The target is a DinB family protein from Flavobacteriaceae.

Target sequence: MDSVFNIWKTNRRLHLKYLKNYNVKQLNTIPLGFNNNLIWNIGHIIVAQQALLYKTAGLEGYISDTMFNTYKPGTKPNREIQQEEIDELKILLLALVELTKVDYQNNLFSNFKPFKIETGFKLNTIEDAILFNNYHEAMHYGIIKSITNLI

Starting minibinder sequence: MEEEKRALIEAFEALLRIPESLEKRPGFRESYILLLSVVLAAGLAFLQKYPEYRSDPEFRREMEEGREELERLLEEEEERER

Co-folded model of the target and the binder:
């Protein structure tokens, strides 16, 4: 599990660089051919982490219902996200990985309920879910890189 | 709410004053990263309760400094594992 957490921390710092290097207008731009923007993809990986790991184990997690409803699957950008909110996402990107690492080490996920992703991934354990979460965040990193070619 | 804001700011300032030699010790660094992450999460919970503080200059500066410190610690951790 150590290498899984190491890859995850590095990927989150890569995502953070996009929030630092692009302005509010660029982060909110939905480019031609896309249904969402940079900021949505970053918010989405954060709420997806919390749903995959915490909601499946019957735990509250660390994000508000408002944030979950803003970025959950099936949503799309419907307002301009302001710099103050972007700054909060920068914090969540880093802090929530560290908090999950400790929660995992403390066996907080003992009630994790097996879950099947619609595309066919079977998540039988918390370790499966953390590994899938890395896959999912890497997919969104690729989407973000494609968006940056057009903003 | 001013009292809760002040308490959070004092916690940040205390964490940011920890001597650099102590934060670089292996066992201490891991605890420091965790403590900083917890205080940052508490700061975000405060903003959910009192959204008017999102634009408060002092609070924003402290949250940003805390995030920058967490980022620095994580970057140094990656370099040590090379």
């Amino acid at each position: 599990m150590d290498s899984v957490f190491n890859i995850w921390k590095t990927n989150r710092r890569l995502h953070l660089k996009y929030l630092k290097n692009y302005n509010v207008k660029q982060l909110n731009t939905i480019p031609l051919g896309f249904n969402n923007n940079l900021i949505w993809n970053i918010g989405h990986i954060i709420v997806a982490q919390q749903a995959l790991l915490y909601k499946t184990a019957g735990l509250e997690g660390y994000i508000s219902d408002t944030m979950f409803n803003t970025y959950k699957p099936g949503t799309k950008p419907n307002r301009e996200i302001q710099q103050e909110e972007i700054d909060e996402l920068k914090i969540l990107l880093l802090a929530l990985v560290e908090l999950t690492k400790v929660d995992y080490q403390n066996n907080l996920f003992s009630n994790f309920k097996p879950f099947k992703i619609e595309t066919g991934f079977k998540l039988n354990t918390i370790e499966d879910a953390i590994l899938f979460n890395n896959y999912h965040e890497a997919m969104h990193y690729g989407i973000i890189k494609s968006i940056t070619n057009l903003i | 709410m001013e009292e809760e804001k002040r308490a959070l700011i004092e916690a940040f300032e205390a964490l940011l004053r920890i001597p650099e030699s102590l934060e670089k010790r292996p066992g201490f660094r891991e605890s420091y990263i965790l403590l900083l992450s917890v205080v940052l999460a508490a700061g975000l919970a405060f903003l959910q309760k009192y959204p008017e503080y999102r634009s408060d200059p002092e609070f924003r500066r402290e949250m940003e400094e805390g995030r920058e410190e967490l980022e620095r610690l994580l970057e140094e951790e990656e370099e040590r594992e090379r």

All structures and effects on binding described here were computed, not measured.

## Variant 1: L34->R + R54->K

The binder's L34 rested on target V102, while its R54 lay against target E84 and formed a salt bridge with E88. Relative to the template (the best design so far, here the starting one), L34->R + R54->K was predicted to weaken the association with the target.

R34 kept V102 and added a hydrogen bond to target Q105. K54 kept the bridge but left E84, and the binder's L47 and R60 lost their packing on this acidic patch. Lysine may cover the patch less well than arginine, though either swap could have been responsible.

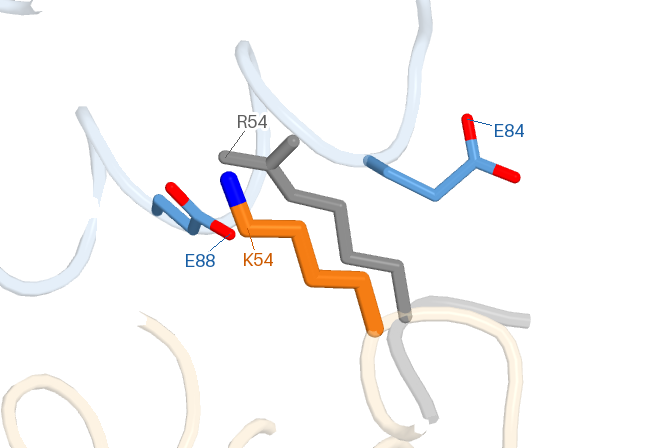
R54->K beside target E84 and E88, with the old side chain gray, the new one orange and target residues blue. The close-ups each come from a single predicted structure, whose polar contacts are dashed; the text goes by what most predictions agree on, which may be fewer bonds.

## Variant 2: L74->I + E77->V

Binder L74 packed against target L94, and E77 paired with target K9. According to the prediction, L74->I + E77->V made the binder worse at holding the target.

I74 touched K9 instead of L94, and V77 found no lasting partner. Lost hydrophobic packing may have been the cost, or the placement of two beta-branched residues in a helix, which generally suits them poorly.

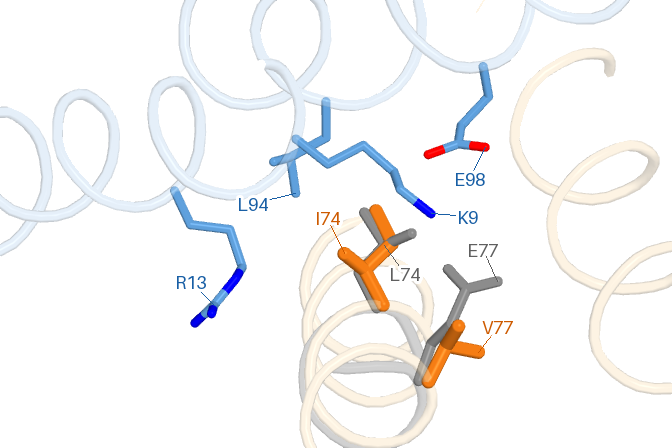
L74->I + E77->V with target K9, R13, L94 and E98.

## Variant 3: S37->V + R67->E

Binder S37 sat against target A95. R67 lay along target K90 and I91, near the positive charges of K20 and K90. The S37->V + R67->E variant was expected to show much weaker binding than the template.

It could not be placed reliably on the target, so no new contacts could be read. Glutamate looked complementary to the lysines, but may have lacked arginine's reach over I91. Alternatively, valine may have crowded A95.

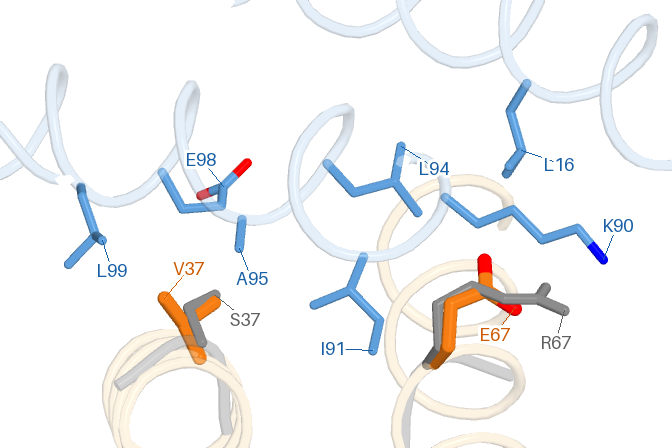
S37->V + R67->E with target residues including K90, I91 and A95.

## Variant 4: E64->L

Binder E64 sat near another negative charge, the target's D87. With E64->L, the binder was expected to bind far less tightly.

The prediction settled on no dependable arrangement of the complex. The contacts do not explain this, since removing a repulsion should, if anything, have helped.

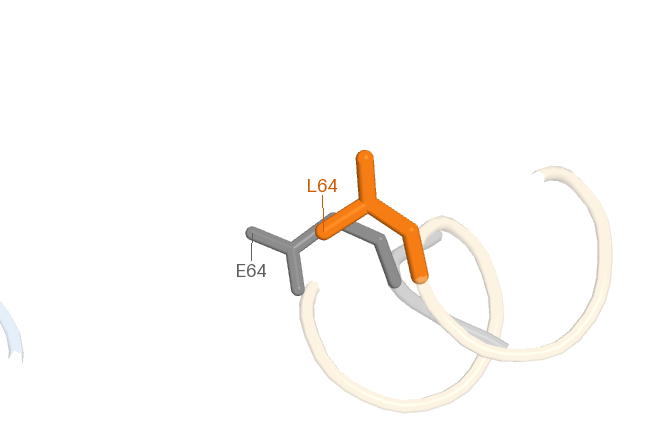
E64->L, with no target residue near enough to be drawn.

## Variant 5: L44->V

Binder L44 nestled against target E88, I91 and L92. Upon L44->V, the complex was predicted to form more readily, and this variant became the template.

V44 kept the same partners. Nearby, binder Q48 gained hydrogen bonds to target S64, including its backbone, and packed against M67. Binder E64 no longer sat close to D87, while E81 lost a hydrogen bond to target N6. The smaller side chain probably let the helix settle more comfortably while preserving hydrophobic contact.

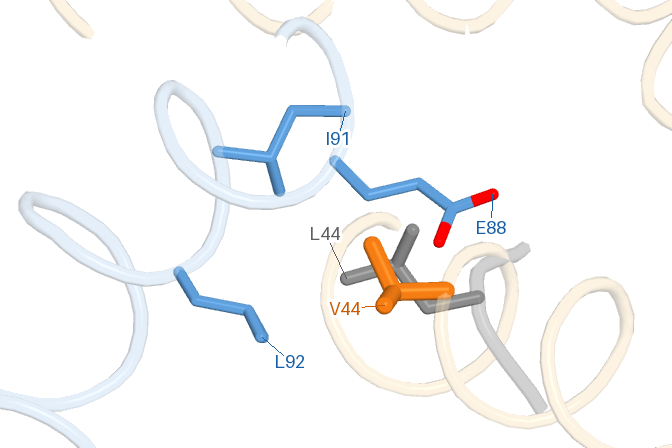
L44->V against target E88, I91 and L92.

## Variant 6: V44->N + E81->I

Binder V44 packed on target E88, I91 and L92, whereas E81 only grazed N6. The modelled grip of V44->N + E81->I on the target was far looser than before.

No trustworthy binding position emerged. Asparagine was the likelier culprit, because burying an amide against I91 and L92 would leave its hydrogen-bonding groups poorly satisfied. The swaps were not tested separately, however.

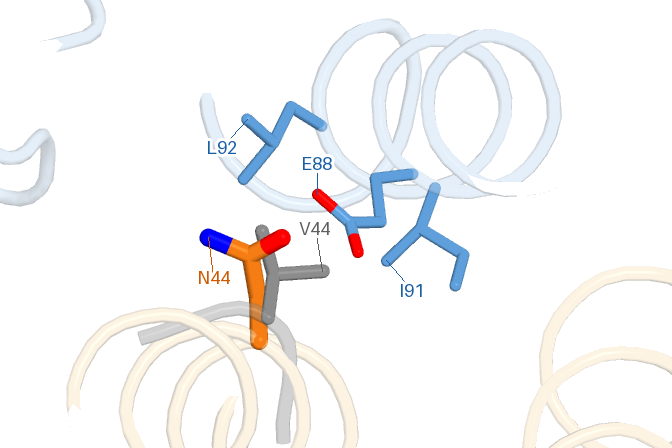
V44->N with target E88, I91 and L92.

## Variant 7: R54->E + L70->I

In this template, binder R54 lay against target E84 and E85 and formed salt bridges with E85 and E88. L70 packed on target L94 and A95. Relative to the template, R54->E + L70->I was predicted to weaken the association greatly.

The binder's placement became too uncertain to interpret. An acid facing a cluster of glutamates would be repelled, and isoleucine's branch near the backbone may also have fitted poorly against L94 and A95.

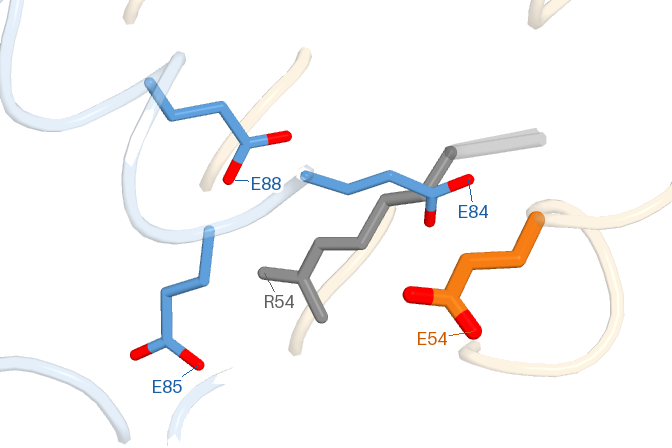
R54->E near target E84, E85 and E88.

## Variant 8: R54->E + E77->N

Binder R54 bridged to target E85 and E88, and E77 to target K9. According to the prediction, R54->E + E77->N made the binder worse at holding the target.

E54 touched E84 but faced the like charge of E88, and N77 had no stable contact. Binder R60 also lost its bridge to E84, and Q48 left target M67. Charge repulsion was a plausible cause. The milder loss than in variant 7 hinted that L70->I had added damage there.

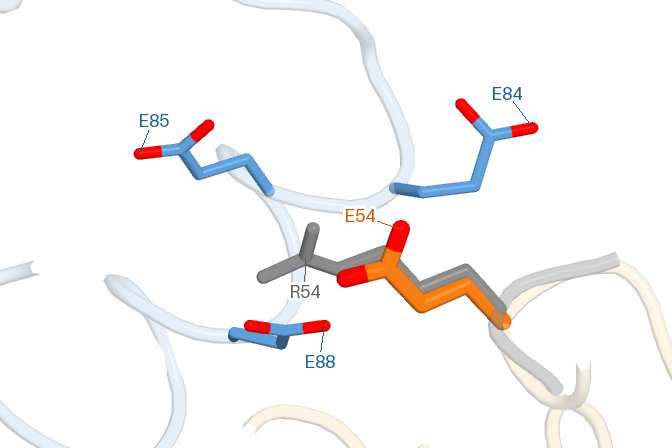
R54->E beside target E84, E85 and E88.

## Variant 9: L47->Q + R54->G

Binder L47 leaned on target E88, one of the salt-bridge partners of R54. The L47->Q + R54->G variant was expected to show weaker binding than the template.

Q47 hydrogen-bonded to E88, and binder Q48 switched from target S64 to E88 as well, while G54 made no steady contact. Neutral hydrogen bonds apparently could not make up for the lost salt bridges and S64 contacts. Glycine may also have loosened its helix.

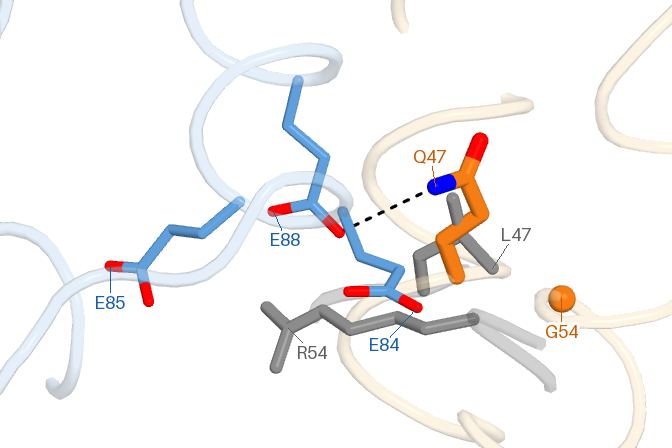
L47->Q + R54->G with target E84, E85 and E88.

## Variant 10: Q48->E + R60->E

Binder Q48 hydrogen-bonded to target S64 and packed on M67, while R60 formed salt bridges with target E84 and D87. With Q48->E + R60->E, the binder was expected to bind far less tightly.

E48 kept a hydrogen bond to S64 but lost the backbone bond and the packing. E60 faced the like charge of D87, and binder R54 let go of E85. Adding negative charge near an already acidic surface probably accounted for much of the loss.

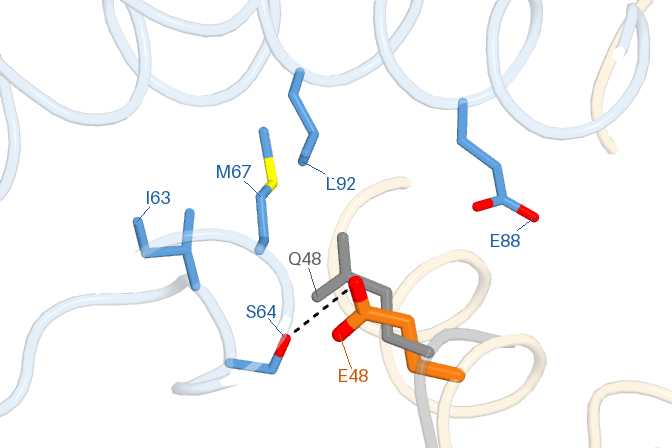
Q48->E with target residues including S64, M67 and E88.

## Variant 11: E71->R

Binder E71 lay across target L16 and L94 and formed a salt bridge with K20. Upon E71->R, the complex was predicted to form much less readily.

R71 put a positive charge beside K20 and no longer packed on the leucines. Farther away, binder Q48 lost its bond to the backbone of target S64. This lone swap gave good evidence that glutamate suited the site, probably through both charge and fit.

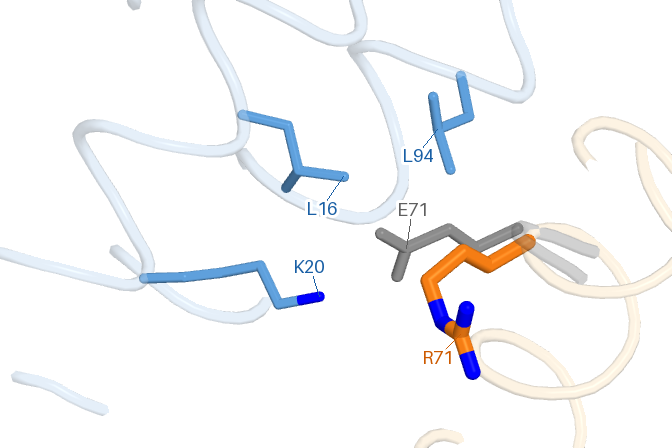
E71->R with target L16, K20 and L94.

## Variant 12: E77->R

Binder E77 was paired with target K9. The modelled grip of E77->R on the target was about as tight as before, and the template was retained.

R77 formed a bridge with target E98 instead, while sitting near the positive K9 and K101. With both charges on offer, attraction and repulsion may have roughly cancelled. This also suggested that the lost K9 bridge was not the main problem in variants 2 and 8.

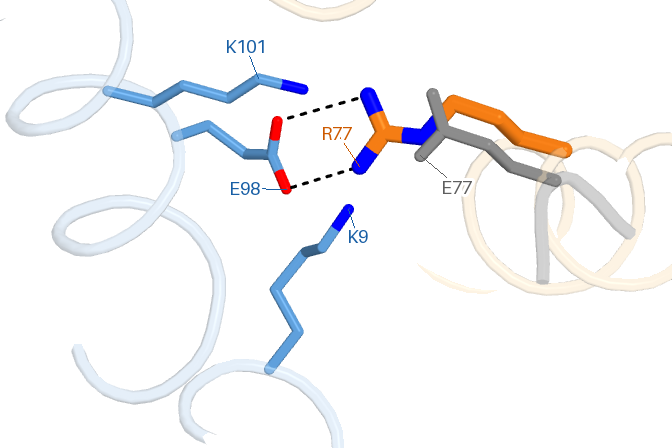
E77->R among target K9, E98 and K101.

## Variant 13: L70->Q + E81->D

Binder L70 packed on target L94 and A95, and E81 just brushed N6. Relative to the template, L70->Q + E81->D left the predicted association essentially unaltered, and neither swap was kept.

Q70 stayed on L94 and hydrogen-bonded to the backbone of target I91, while D81 had no regular partner. Binder L74 gained contact with target R13, but M63 left I91 and R54 lost its bridge to E85. The gains and losses seemed to balance.

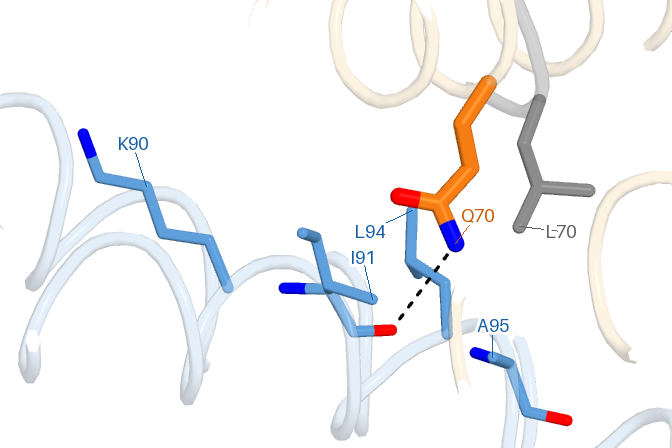
L70->Q with target K90, I91, L94 and A95.

## Variant 14: A41->V + R67->F

Binder A41 scarcely reached target L96 and L99. R67 packed on target K90 and I91, with its charge close to K20. According to the prediction, A41->V + R67->F made the binder better at holding the target, and this became the template.

V41 packed against target Y62, L96 and L99, and binder V38 now reached L99 too. F67 kept K90 and I91, added L16 and L94, and removed the repulsion with K20. Fuller hydrophobic packing probably outweighed some lost contacts with target S64 and E85, though the credit could not be divided between the swaps.

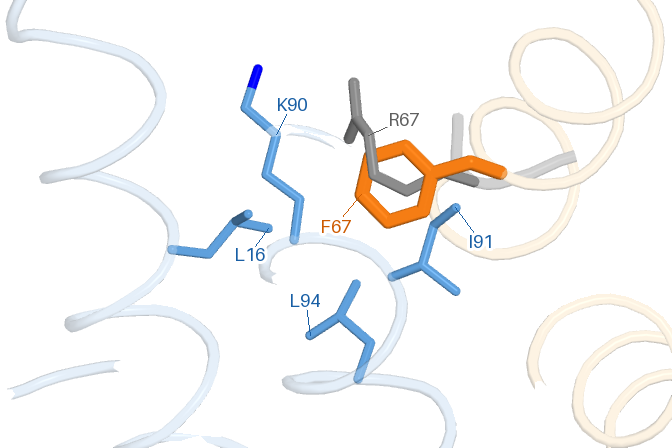
R67->F against target L16, K90, I91 and L94.

## Variant 15: V38->R + E77->R

Binder V38 touched target L99, and E77 bridged to target K9 while lying near the like-charged E98. The V38->R + E77->R variant was expected to show stronger binding than the template, and replaced it.

R38 still packed on L99, and R77 paired with E98 despite the nearby K9 and K101. Binder R54 regained its bridge to E85, although E30 came near the like charge of E98. Since E77->R alone had been neutral earlier, the gain may have come from R38, the combination or the changed template. The contacts did not settle which.

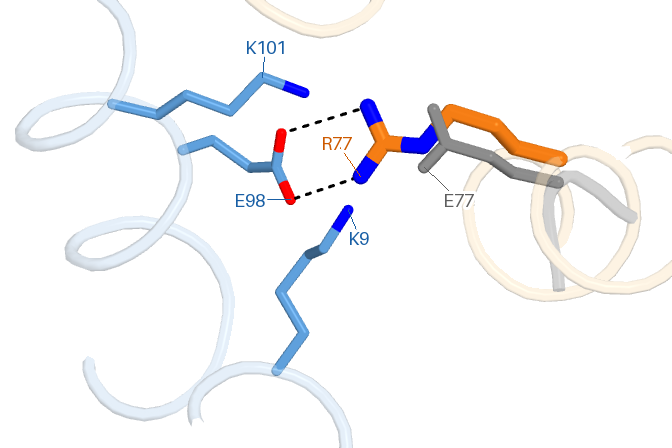
E77->R beside target K9, E98 and K101.

## Variant 16: R54->H + F67->L

Binder R54 bridged to target E85 and E88, and F67 covered target L16, K90, I91 and L94. With R54->H + F67->L, the binder was expected to bind less tightly, so the template stood.

H54 touched E84 and hydrogen-bonded to E88 but made no salt bridge. L67 kept K90 and I91 without reaching L16 or L94. The shorter, mostly uncharged histidine and the smaller leucine could each have contributed.

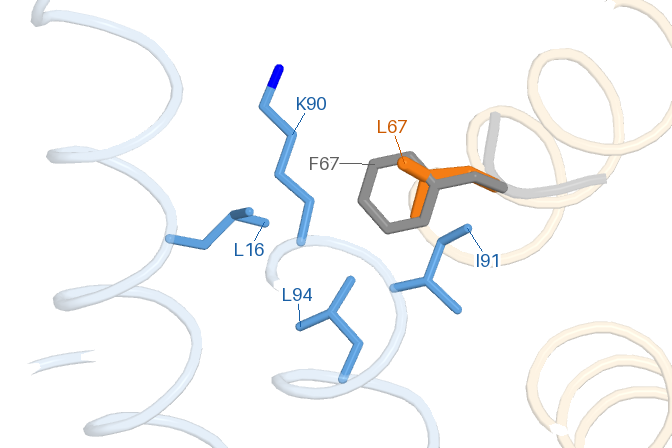
F67->L with target L16, K90, I91 and L94.

## The final design and the target's preferences

The best design overall was variant 15, carrying V38->R + A41->V + L44->V + R67->F + E77->R. It was predicted to bind far better than the starting design, with a confidently modelled interface.

Final sequence: MEEEKRALIEAFEALLRIPESLEKRPGFRESYILLLSRVLVAGVAFLQKYPEYRSDPEFRREMEEGFEELERLLEEREERER

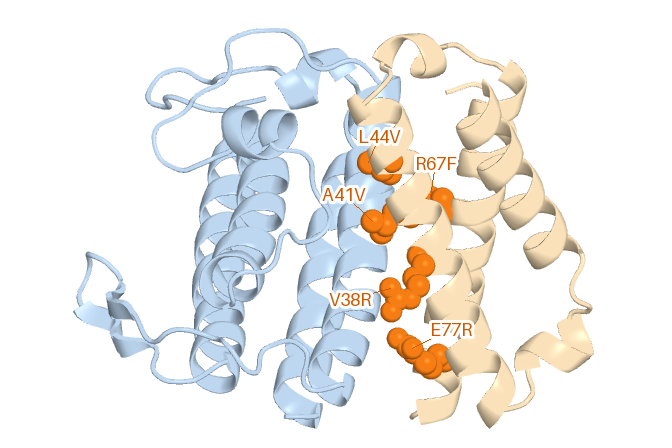
The final complex, with the target pale blue, the binder pale orange and side chains that differ from the start as orange spheres.

The predictions favored a well-fitted hydrophobic core along the target helix bearing I91, L92, L94, A95, L96 and L99. Valine suited binder position 44 better than leucine. Valine at 41 and phenylalanine at 67 helped as a pair, extending the packing to target Y62 and L16. Leucines at binder 70 and 74 completed this surface, with glutamine apparently tolerated at 70.

Around that core, the predictions favored matched polar partners: arginine at binder 54 for target E85 and E88, glutamate at 71 for K20, and glutamine at 48 for S64 and M67. Position 77 accepted either charge, and arginine there accompanied a gain when paired with arginine at 38.

The clearest swaps to avoid were E71->R and the unexplained E64->L. Combined swaps also argued, less directly, against acids at binder 48, 54 or 60, asparagine at 44, isoleucine at 70 or 74, and the pairing of valine at 37 with glutamate at 67.